Target: limonene-1,2-epoxide hydrolase from Nocardia seriolae, MSTTPETRTVIENYIRAMLARFDTTAPITQEVHGVLADGDRAVAEWTTRATTAAGEEYVNDVVITFRVTGGRIAEAREHFDTAYAARLLFNAG
Starting design, a nanobody numbered sequentially along the chain shown: QVQLQESGGGLVQAGGSLRLSCAASGYTLSIALMGWYRQAPGKEREFVAAISYGGSTYYADSVKGRFTISRDNAKNTVYLQMNSLKPEDTAVYYCAAASGAHPNLLYWGQGTQVTVSS

Here is the predicted structure of the unmutated complex.
Amino acid sequence: MSTTPETRTVIENYIRAMLARFDTTAPITQEVHGVLADGDRAVAEWTTRATTAAGEEYVNDVVITFRVTGGRIAEAREHFDTAYAARLLFNAG
Amino acid sequence: QVQLQESGGGLVQAGGSLRLSCAASGYTLSIALMGWYRQAPGKEREFVAAISYGGSTYYADSVKGRFTISRDNAKNTVYLQMNSLKPEDTAVYYCAAASGAHPNLLYWGQGTQVTVSS
Repeated sequence: MSTTPETRTVIENYIRAMLARFDTTAPITQEVHGVLADGDRAVAEWTTRATTAAGEEYVNDVVITFRVTGGRIAEAREHFDTAYAARLLFNAG
Repeated sequence: QVQLQESGGGLVQAGGSLRLSCAASGYTLSIALMGWYRQAPGKEREFVAAISYGGSTYYADSVKGRFTISRDNAKNTVYLQMNSLKPEDTAVYYCAAASGAHPNLLYWGQGTQVTVSS
């Protein structure tokens, strides 16, 4: 089972790599609020801000829960307001 | 980088059925919201259906009652069962996904052709 410091390091590296993929000229920003780790589990939280193609403001809080095994992310599950995202990103009404 | 791969398209007679599949690969993160768009020749891409990880479903009015979206969370795969197909359903169908961790937020696959003949 991964220790709390090992788990935190893995998730912090994931966040750094994820943020590096965002184009700084795109109208999308990610405000990371933090990482909590306890044993082999962790939670990362941030706010995504963007302007949709229709010119609307999109703001969604994102939480990802993790399990780390052998220095790697074994599971991750993303949570956000999916009804809101369906309406604004998918135009689901 | 997540890749979405659609399958199950083809030629079918009006009134027939098809089942589309879309698998997400190269990604260990369970995707919170997945769905389908379609684009007919000379038209803009339009929303068809979406499903959340928790099972909430959304449909365009033009397909309600005929199409059913479902997903297998363990496989990160979404399905679109298309019944009572009409020539107007002819289009390229694109799988789509939303993620706060993906640089485009909303992204879609290469598409699969569905052709409904009279």

Structures and effects on binding alike were computed from modelled interfaces, not measured in experiments.

### Mutant 1: G100L and L105Y

Both replacements fell in CDR3 of the starting design, the first current lead. Gly100 made backbone hydrogen bonds to the target's Gln30 and Glu78, while Leu105 packed against the target's Ile28, Thr48 and Tyr58. Together, the replacements were predicted to impair binding. Leu100 kept both hydrogen bonds and gained contacts with the target's Thr48, Tyr58, Asn60, Val62 and Phe80. Tyr105, however, kept only Ile28 and added Leu89. Tyrosine's larger, more polar side chain may suit this mostly nonpolar pocket less well than leucine. The starting design remained the lead.

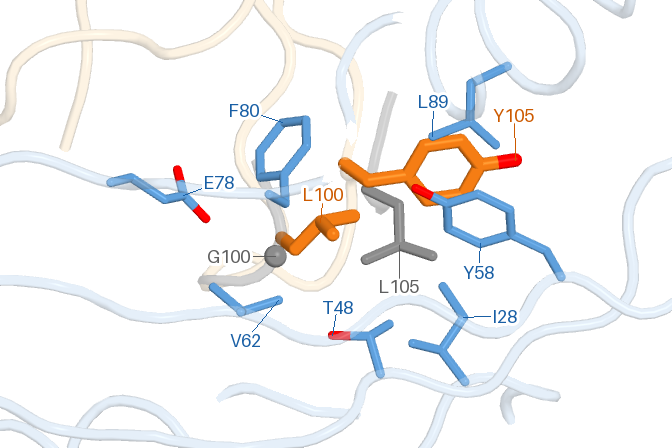
G100L and L105Y beside the target's Ile28, Thr48, Tyr58, Val62, Glu78, Phe80 and Leu89, with old side chains gray, new ones orange and target residues blue. The close-ups each come from a single predicted structure, whose polar contacts are dashed; only those that persist from model to model count as bonds in the text.

### Mutant 2: G35E and A50L

Gly35, in CDR1, only grazed the target's Phe90, and Ala50, in CDR2, packed against the same ring. Predicted affinity was much lower with both replacements, so the current lead stayed. The model gave no trustworthy placement for this mutant, and its new contacts cannot be read. A plausible inference is that a bulky, charged glutamate was poorly suited to a site beside a nonpolar phenylalanine, but the pair does not show how much A50L contributed.

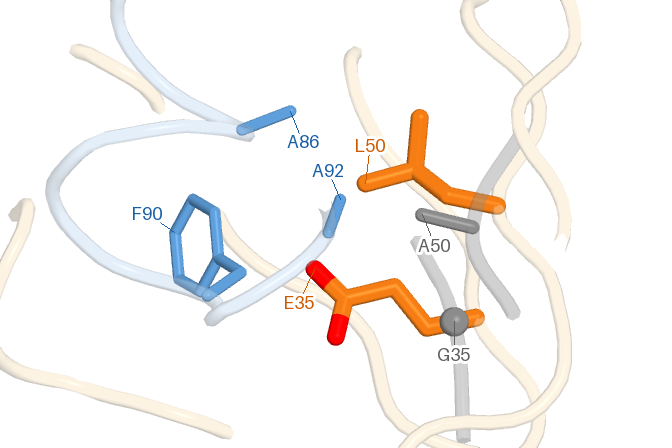
G35E and A50L near the target's Ala86, Phe90 and Ala92.

### Mutant 3: A101P and P103L

These CDR3 replacements began from Ala101, which packed against the target's Trp46, and Pro103, which lay against its Arg21. The modelled interface deteriorated badly, and the current lead was kept. Yet Pro101 held Trp46 and added Ile64, Leu103 still touched Arg21, and the binder's Gly100 gained a backbone hydrogen bond to Thr48. Elsewhere, Ser30 lost its backbone hydrogen bond with Glu78 and Leu105 lost Thr48. Those losses may have contributed, but the contacts do not fully explain so large a drop.

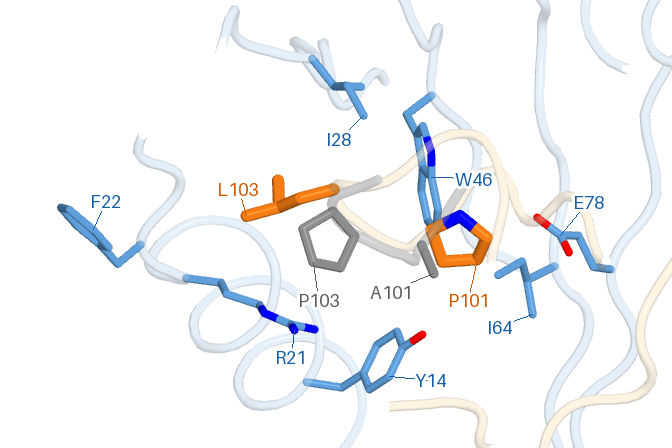
A101P and P103L with the target's Tyr14, Arg21, Phe22, Ile28, Trp46, Ile64 and Glu78.

### Mutant 4: A32Y and Y53D

Ala32, in CDR1, sat against the target's Phe80. Tyr53, in CDR2, covered its Arg77. The double replacement was predicted to be strongly harmful, leaving the current lead unchanged. No reliable pose emerged, so whether Asp53 met Arg77 is unknown. Tyrosine is much larger than alanine, and crowding at position 32 is one possible cause; the loss of Tyr53's aromatic ring is another.

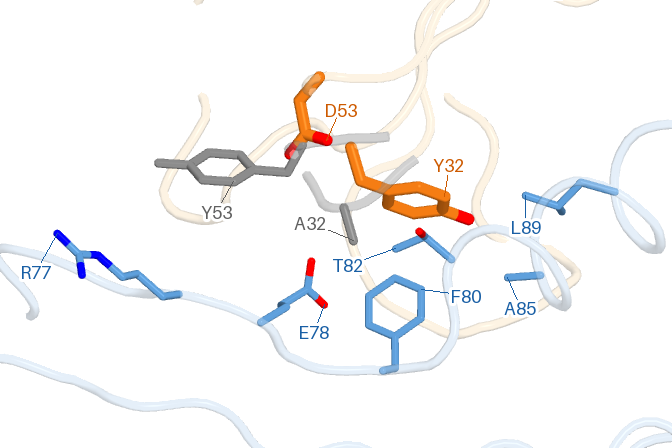
A32Y and Y53D near the target's Arg77, Glu78, Phe80, Thr82, Ala85 and Leu89.

### Mutant 5: Y53S and S99G

Tyr53 again started against the target's Arg77, while Ser99, in CDR3, used its side chain to hydrogen-bond Glu78. This pair was predicted to be harmless: affinity stayed about the same, and the current lead was retained. Ser53 had no steady contact with the target, and Gly99 merely brushed Phe80. Gly100 also lost its backbone hydrogen bonds to Gln30 and Glu78. In CDR1, though, Tyr27 gained Ile73, and Ala32 gained both packing and a backbone hydrogen bond to Glu78. These new contacts may have offset the losses.

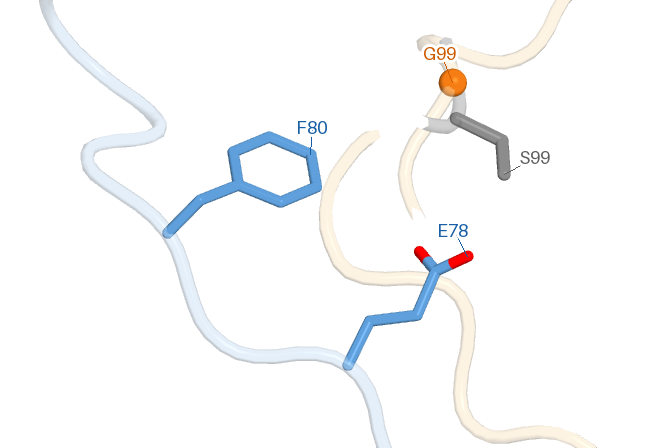
S99G beside the target's Glu78 and Phe80.

### Mutant 6: L29N and S99K

Leu29, in CDR1, packed against the target's Ile64, Ala76, Arg77 and Glu78; Ser99 hydrogen-bonded Glu78. With both replaced, predicted affinity decreased sharply, and the current lead held. Asn29 only skimmed Ala74, Glu75 and Ala76, while Lys99 packed on Glu78. Ser30 lost its backbone hydrogen bond with Glu78, Leu33 lost Phe80, and Gly100 lost its bond to Gln30. Polar asparagine is probably a poor substitute for leucine's nonpolar packing, though S99K may also have done harm.

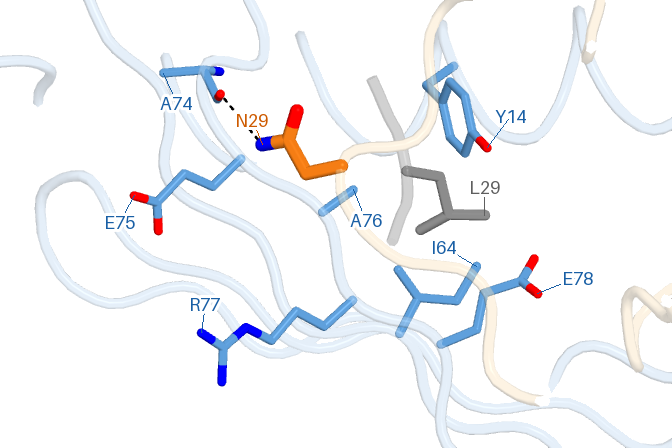
L29N near the target's Tyr14, Ile64, Ala74, Glu75, Ala76, Arg77 and Glu78.

### Mutant 7: L33M and A101W

Leu33, in CDR1, packed among the target's Phe80, Thr82, Ala85, Ala86 and Phe90. Ala101 touched Trp46. The combined replacements were predicted to impair binding, and the current lead stayed in place. Met33 kept all its old partners except Ala85. Trp101 kept Trp46 and reached Tyr14, Met18, Leu19, Gln30 and Ile64, but Pro103 lost Arg21 and Leu105 lost Thr48. Tryptophan's bulk may have won contacts for itself at its neighbors' expense.

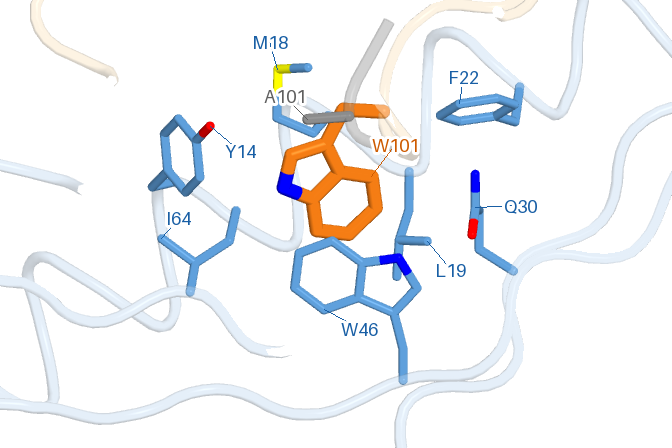
A101W among the target's Tyr14, Met18, Leu19, Phe22, Gln30, Trp46 and Ile64.

### Mutant 8: S52Y and A98K

Ser52, in CDR2, packed on the target's Thr82; Ala98, in CDR3, lightly touched Glu78, Phe80, Leu89 and Phe90. The modelled interface deteriorated severely, so the current lead was not displaced. Tyr52 used its side chain to hydrogen-bond Glu78's backbone and packed on Phe80 and Thr82. Lys98 similarly bonded Leu89's backbone and packed on Phe90. But the whole binder shifted: Leu29 and Ser30 lost Arg77, and Leu33 lost Thr82, even as Gly100 and Ala101 formed new backbone hydrogen bonds. The larger side chains may have forced that shift.

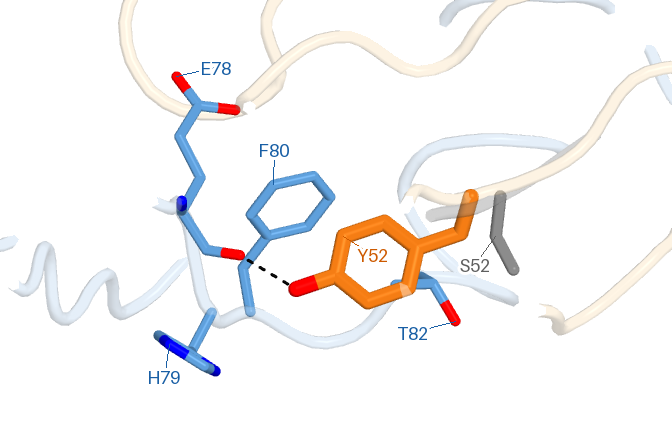
S52Y near the target's Glu78, His79, Phe80 and Thr82.

### Mutant 9: S99G and G100P

In CDR3, Ser99 supplied a side-chain hydrogen bond to the target's Glu78, and Gly100 made backbone hydrogen bonds to Gln30 and Glu78. The paired replacements were predicted to improve binding, and this mutant became the current lead. Gly99 only grazed Glu78. Pro100 kept the bond to Gln30 and packed against Val62, Glu78 and Phe80. CDR1 also gained contacts from Tyr27 to Ile73, Thr28 to Glu75 and Ala32 to Glu78, while Leu29 lost Arg77 and Leu33 lost Phe80. Proline's nonpolar surface probably helped at position 100, although the pair was not separated.

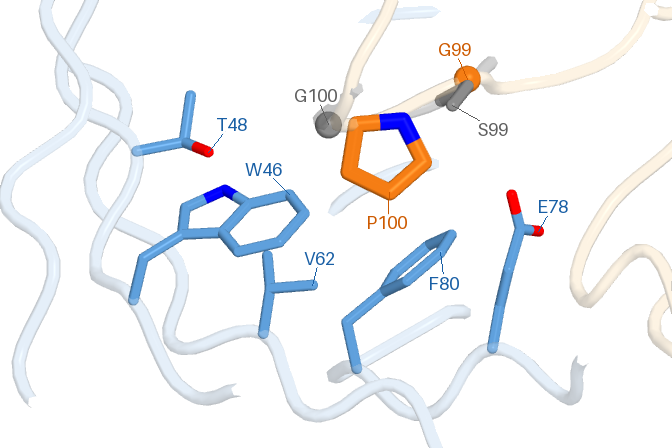
S99G and G100P with the target's Trp46, Thr48, Val62, Glu78 and Phe80.

### Mutant 10: L29F and L105P

In the new lead, Leu29 packed on the target's Ala76 and Glu78, and Leu105 on Ile28, Thr48, Tyr58 and Leu89. Predicted affinity was lower after both replacements, and the current lead remained. Phe29 met Tyr14 and Ala76, but Pro105 retained only Ile28. Ala98 lost Phe80, and Pro100 lost its hydrogen bond to Gln30. Proline is smaller than leucine and probably filled the pocket around position 105 less fully.

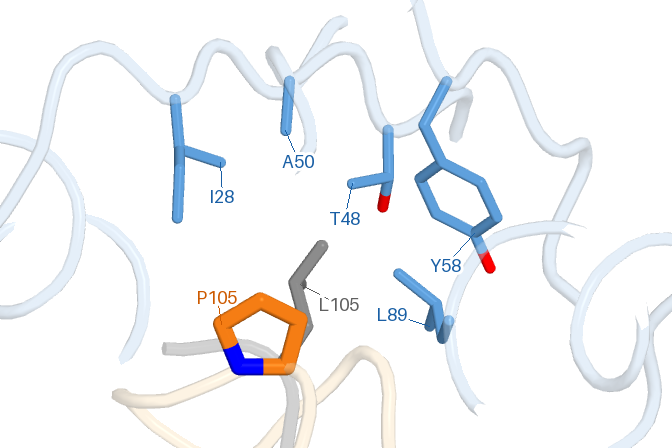
L105P near the target's Ile28, Thr48, Ala50, Tyr58 and Leu89.

### Mutant 11: L29V and H102I

Leu29 still lay against the target's Ala76 and Glu78, while CDR3's His102 just reached Phe22. This combination was predicted to be very harmful, so the current lead survived. Val29 and Ile102 kept the same partners as the residues they replaced. Leu33 gained Phe80, but Thr28 lost Glu75, Pro100 lost its bond to Gln30, and Ala101 lost Trp46. The replaced side chains' own contacts do not explain the size of the drop.

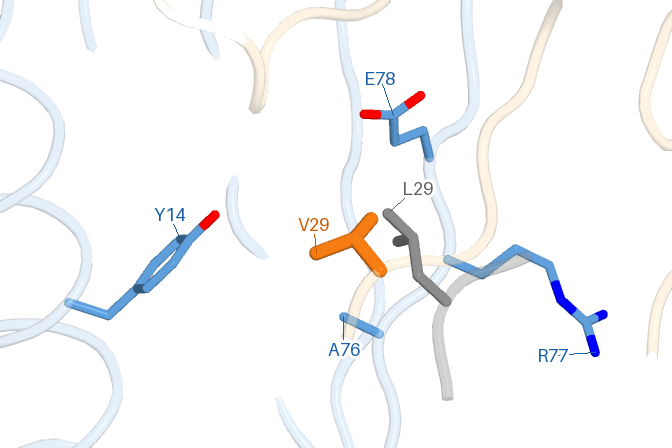
L29V beside the target's Tyr14, Ala76, Arg77 and Glu78.

### Mutant 12: L29R and L33W

Both CDR1 leucines were replaced: Leu29, on the target's Ala76 and Glu78, and Leu33, on Thr82, Ala85, Ala86 and Phe90. Predicted affinity fell steeply, and the current lead was unchanged. The model could not place this mutant dependably, so no new contacts can be described. Tryptophan may simply be too large for the space leucine occupied, but L29R could equally have contributed.

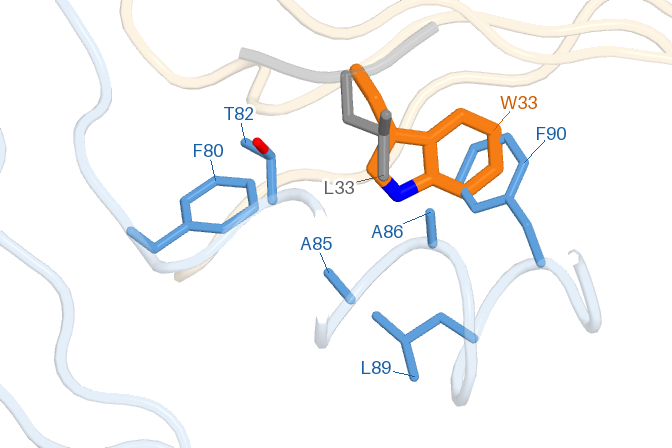
L33W, laid onto the earlier design's pose, near the target's Thr82, Ala85, Ala86, Leu89, Phe90 and Phe80.

### Mutant 13: I31M and P103Q

Ile31, in CDR1, barely met the target's Glu78, while Pro103 packed on Arg21. The two replacements were predicted to be harmful, and the current lead continued. Met31 made the same faint contact. Gln103 brushed Arg21, Phe22, Ala26 and Ile28 without settling firmly on any of them. Leu33 gained Phe80, but Ala98 lost it, Ala101 lost Trp46 and Leu105 lost Thr48. Glutamine's greater polarity may have made it a weaker packing partner than proline.

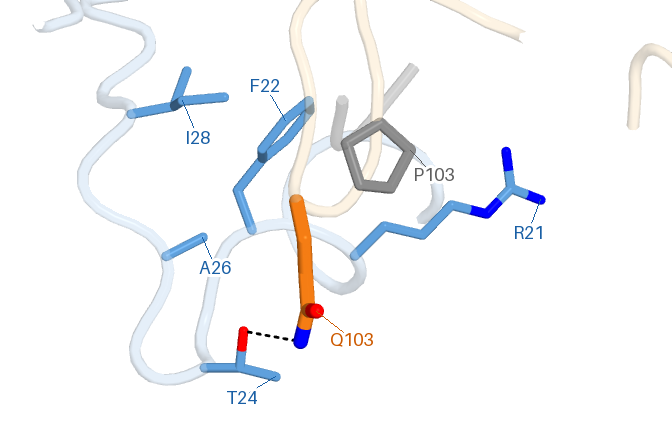
P103Q near the target's Arg21, Phe22, Thr24, Ala26 and Ile28.

### Mutant 14: T28P and L105P

Thr28, in CDR1, formed backbone hydrogen bonds with the target's Ala74 and Ala76 and packed on Glu75. Leu105 contacted Ile28, Thr48, Tyr58 and Leu89. With both replaced by proline, the modelled interface deteriorated greatly; the current lead stood. Pro28 packed on Ile73 and Ala74 but kept only the hydrogen bond with Ala76, and Pro105 kept only Leu89. Tyr27 gained Tyr14, while Ala98 lost Phe80. Proline's backbone has less capacity for hydrogen bonding, a likely handicap at position 28.

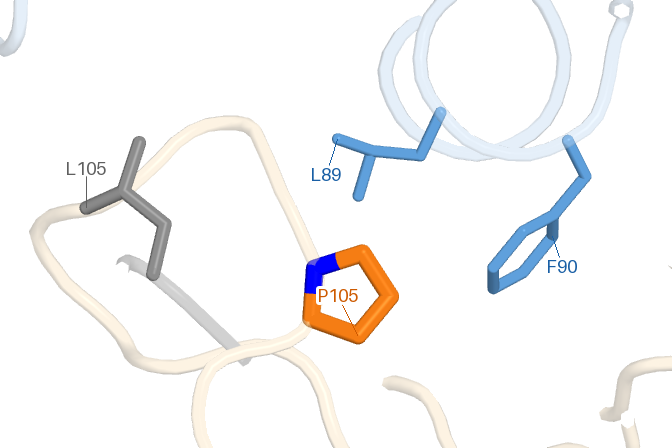
L105P near the target's Leu89 and Phe90, with the old binder laid onto the new pose.

### Mutant 15: P100S and L105I

Pro100 had a backbone hydrogen bond to the target's Gln30 and packed on Val62, Glu78 and Phe80. Leu105 filled its usual pocket. Binding was predicted to be about the same, and the current lead was kept. Ser100 lost Gln30 but held Val62 and Phe80 and hydrogen-bonded Glu78 through its side chain. Ile105 exchanged Thr48 for Ala50, keeping Ile28, Tyr58 and Leu89. Isoleucine's similar size and nonpolar character probably made it an acceptable stand-in.

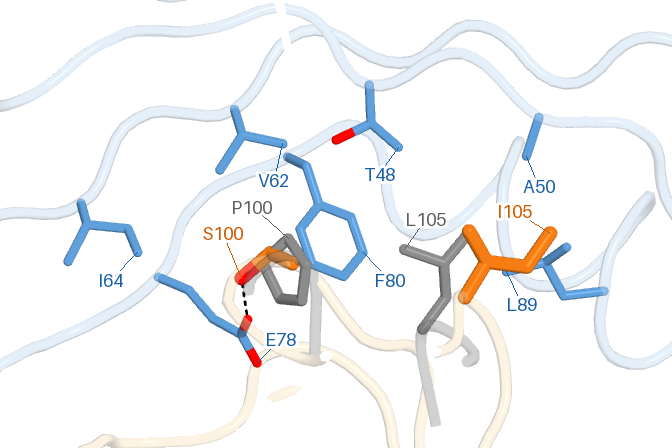
P100S and L105I among the target's Thr48, Ala50, Val62, Ile64, Glu78, Phe80 and Leu89.

### Mutant 16: Y58W and L106V

The binder's Tyr58, in CDR2, packed on the target's Ala86 and Ala92; Leu106, in CDR3, packed on Phe90. Predicted affinity increased with the pair, which became the current lead. Trp58 kept both alanines and added Ala83. Val106 touched Leu89 as well as Phe90, and Leu33 gained Phe80. Tryptophan's broader aromatic surface may have helped cover the alanines, but L106V could share the credit.

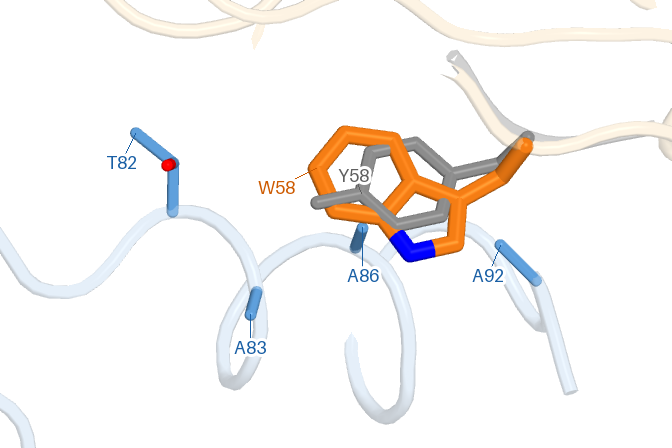
Y58W over the target's Thr82, Ala83, Ala86 and Ala92.

### Mutant 17: L29A and G35R

Leu29 packed on the target's Ala76 and Glu78, and Gly35 lightly touched Phe90. The double replacement was predicted to impair binding severely, so the current lead carried on. No dependable pose was available to show what Ala29 or Arg35 touched. Alanine offers less nonpolar surface than leucine, and arginine brings bulk and charge near Phe90; either could be responsible.

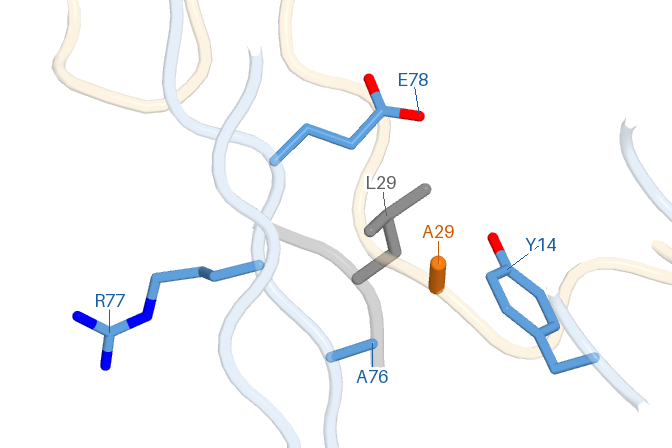
L29A near the target's Tyr14, Ala76, Arg77 and Glu78.

### Mutant 18: Y53E and H102T

Tyr53 packed on the target's Arg77, and His102 grazed Phe22. These replacements were predicted to be highly damaging, and the current lead was retained. Glu53 formed a salt bridge with Arg77, while Thr102 brushed Arg21 and Phe22. Ala96 gained Phe90 and Pro100 gained Trp46, but Thr28 lost its backbone hydrogen bond with Ala74. The contacts do not adequately explain the result: even opposite charges meeting did not rescue the prediction.

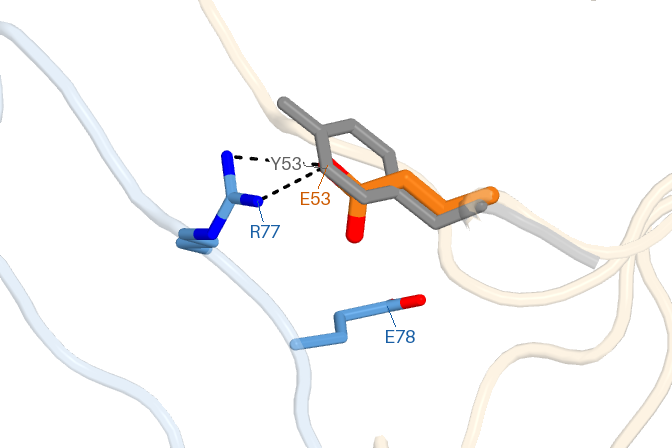
Y53E with the target's Arg77 and Glu78.

### The overall best and its lessons

The best design was Mutant 16, carrying S99G, G100P, Y58W and L106V, and predicted to bind better than the start: QVQLQESGGGLVQAGGSLRLSCAASGYTLSIALMGWYRQAPGKEREFVAAISYGGSTWYADSVKGRFTISRDNAKNTVYLQMNSLKPEDTAVYYCAAAGPAHPNLVYWGQGTQVTVSS

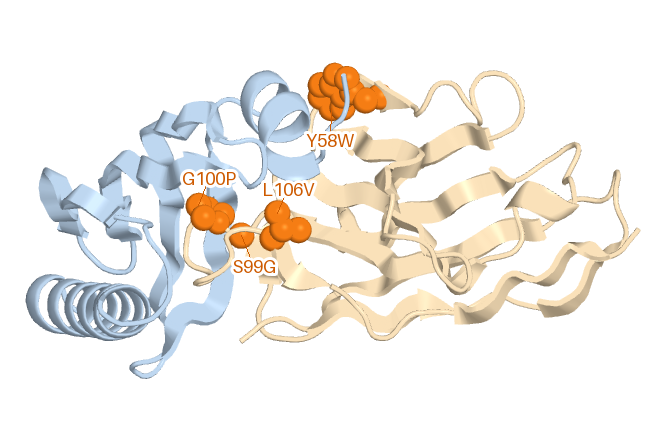
The whole final complex, with the target pale blue, the binder pale orange and the side chains that differ from the start shown as orange spheres.

The predictions favor a binder that lays nonpolar side chains against this target while CDR1 pairs its backbone with the strand around Ala74, Ala76 and Glu78. Leucine is the safest choice at positions 29 and 33: every replacement tried there accompanied a loss, though always with a partner. Position 105 wants a medium-sized nonpolar residue; leucine worked and isoleucine was tolerated, while tyrosine and proline appeared only in weaker mutants.

At position 100, proline featured in the gain and serine was tolerated, so some flexibility is likely. Tryptophan at 58 and valine at 106 are a favored pair, with their separate effects unknown. Small residues remain prudent at 32, 35, 50, 52, 98 and 101, and proline at 103. Avoid charge at 35, near the target's Phe90. At 53, serine was tolerated beside S99G, whereas both acidic replacements accompanied large losses, despite the target's nearby Arg77. More contacts, or even a new salt bridge, did not guarantee a better prediction; preserving the surrounding fit appears to matter as well.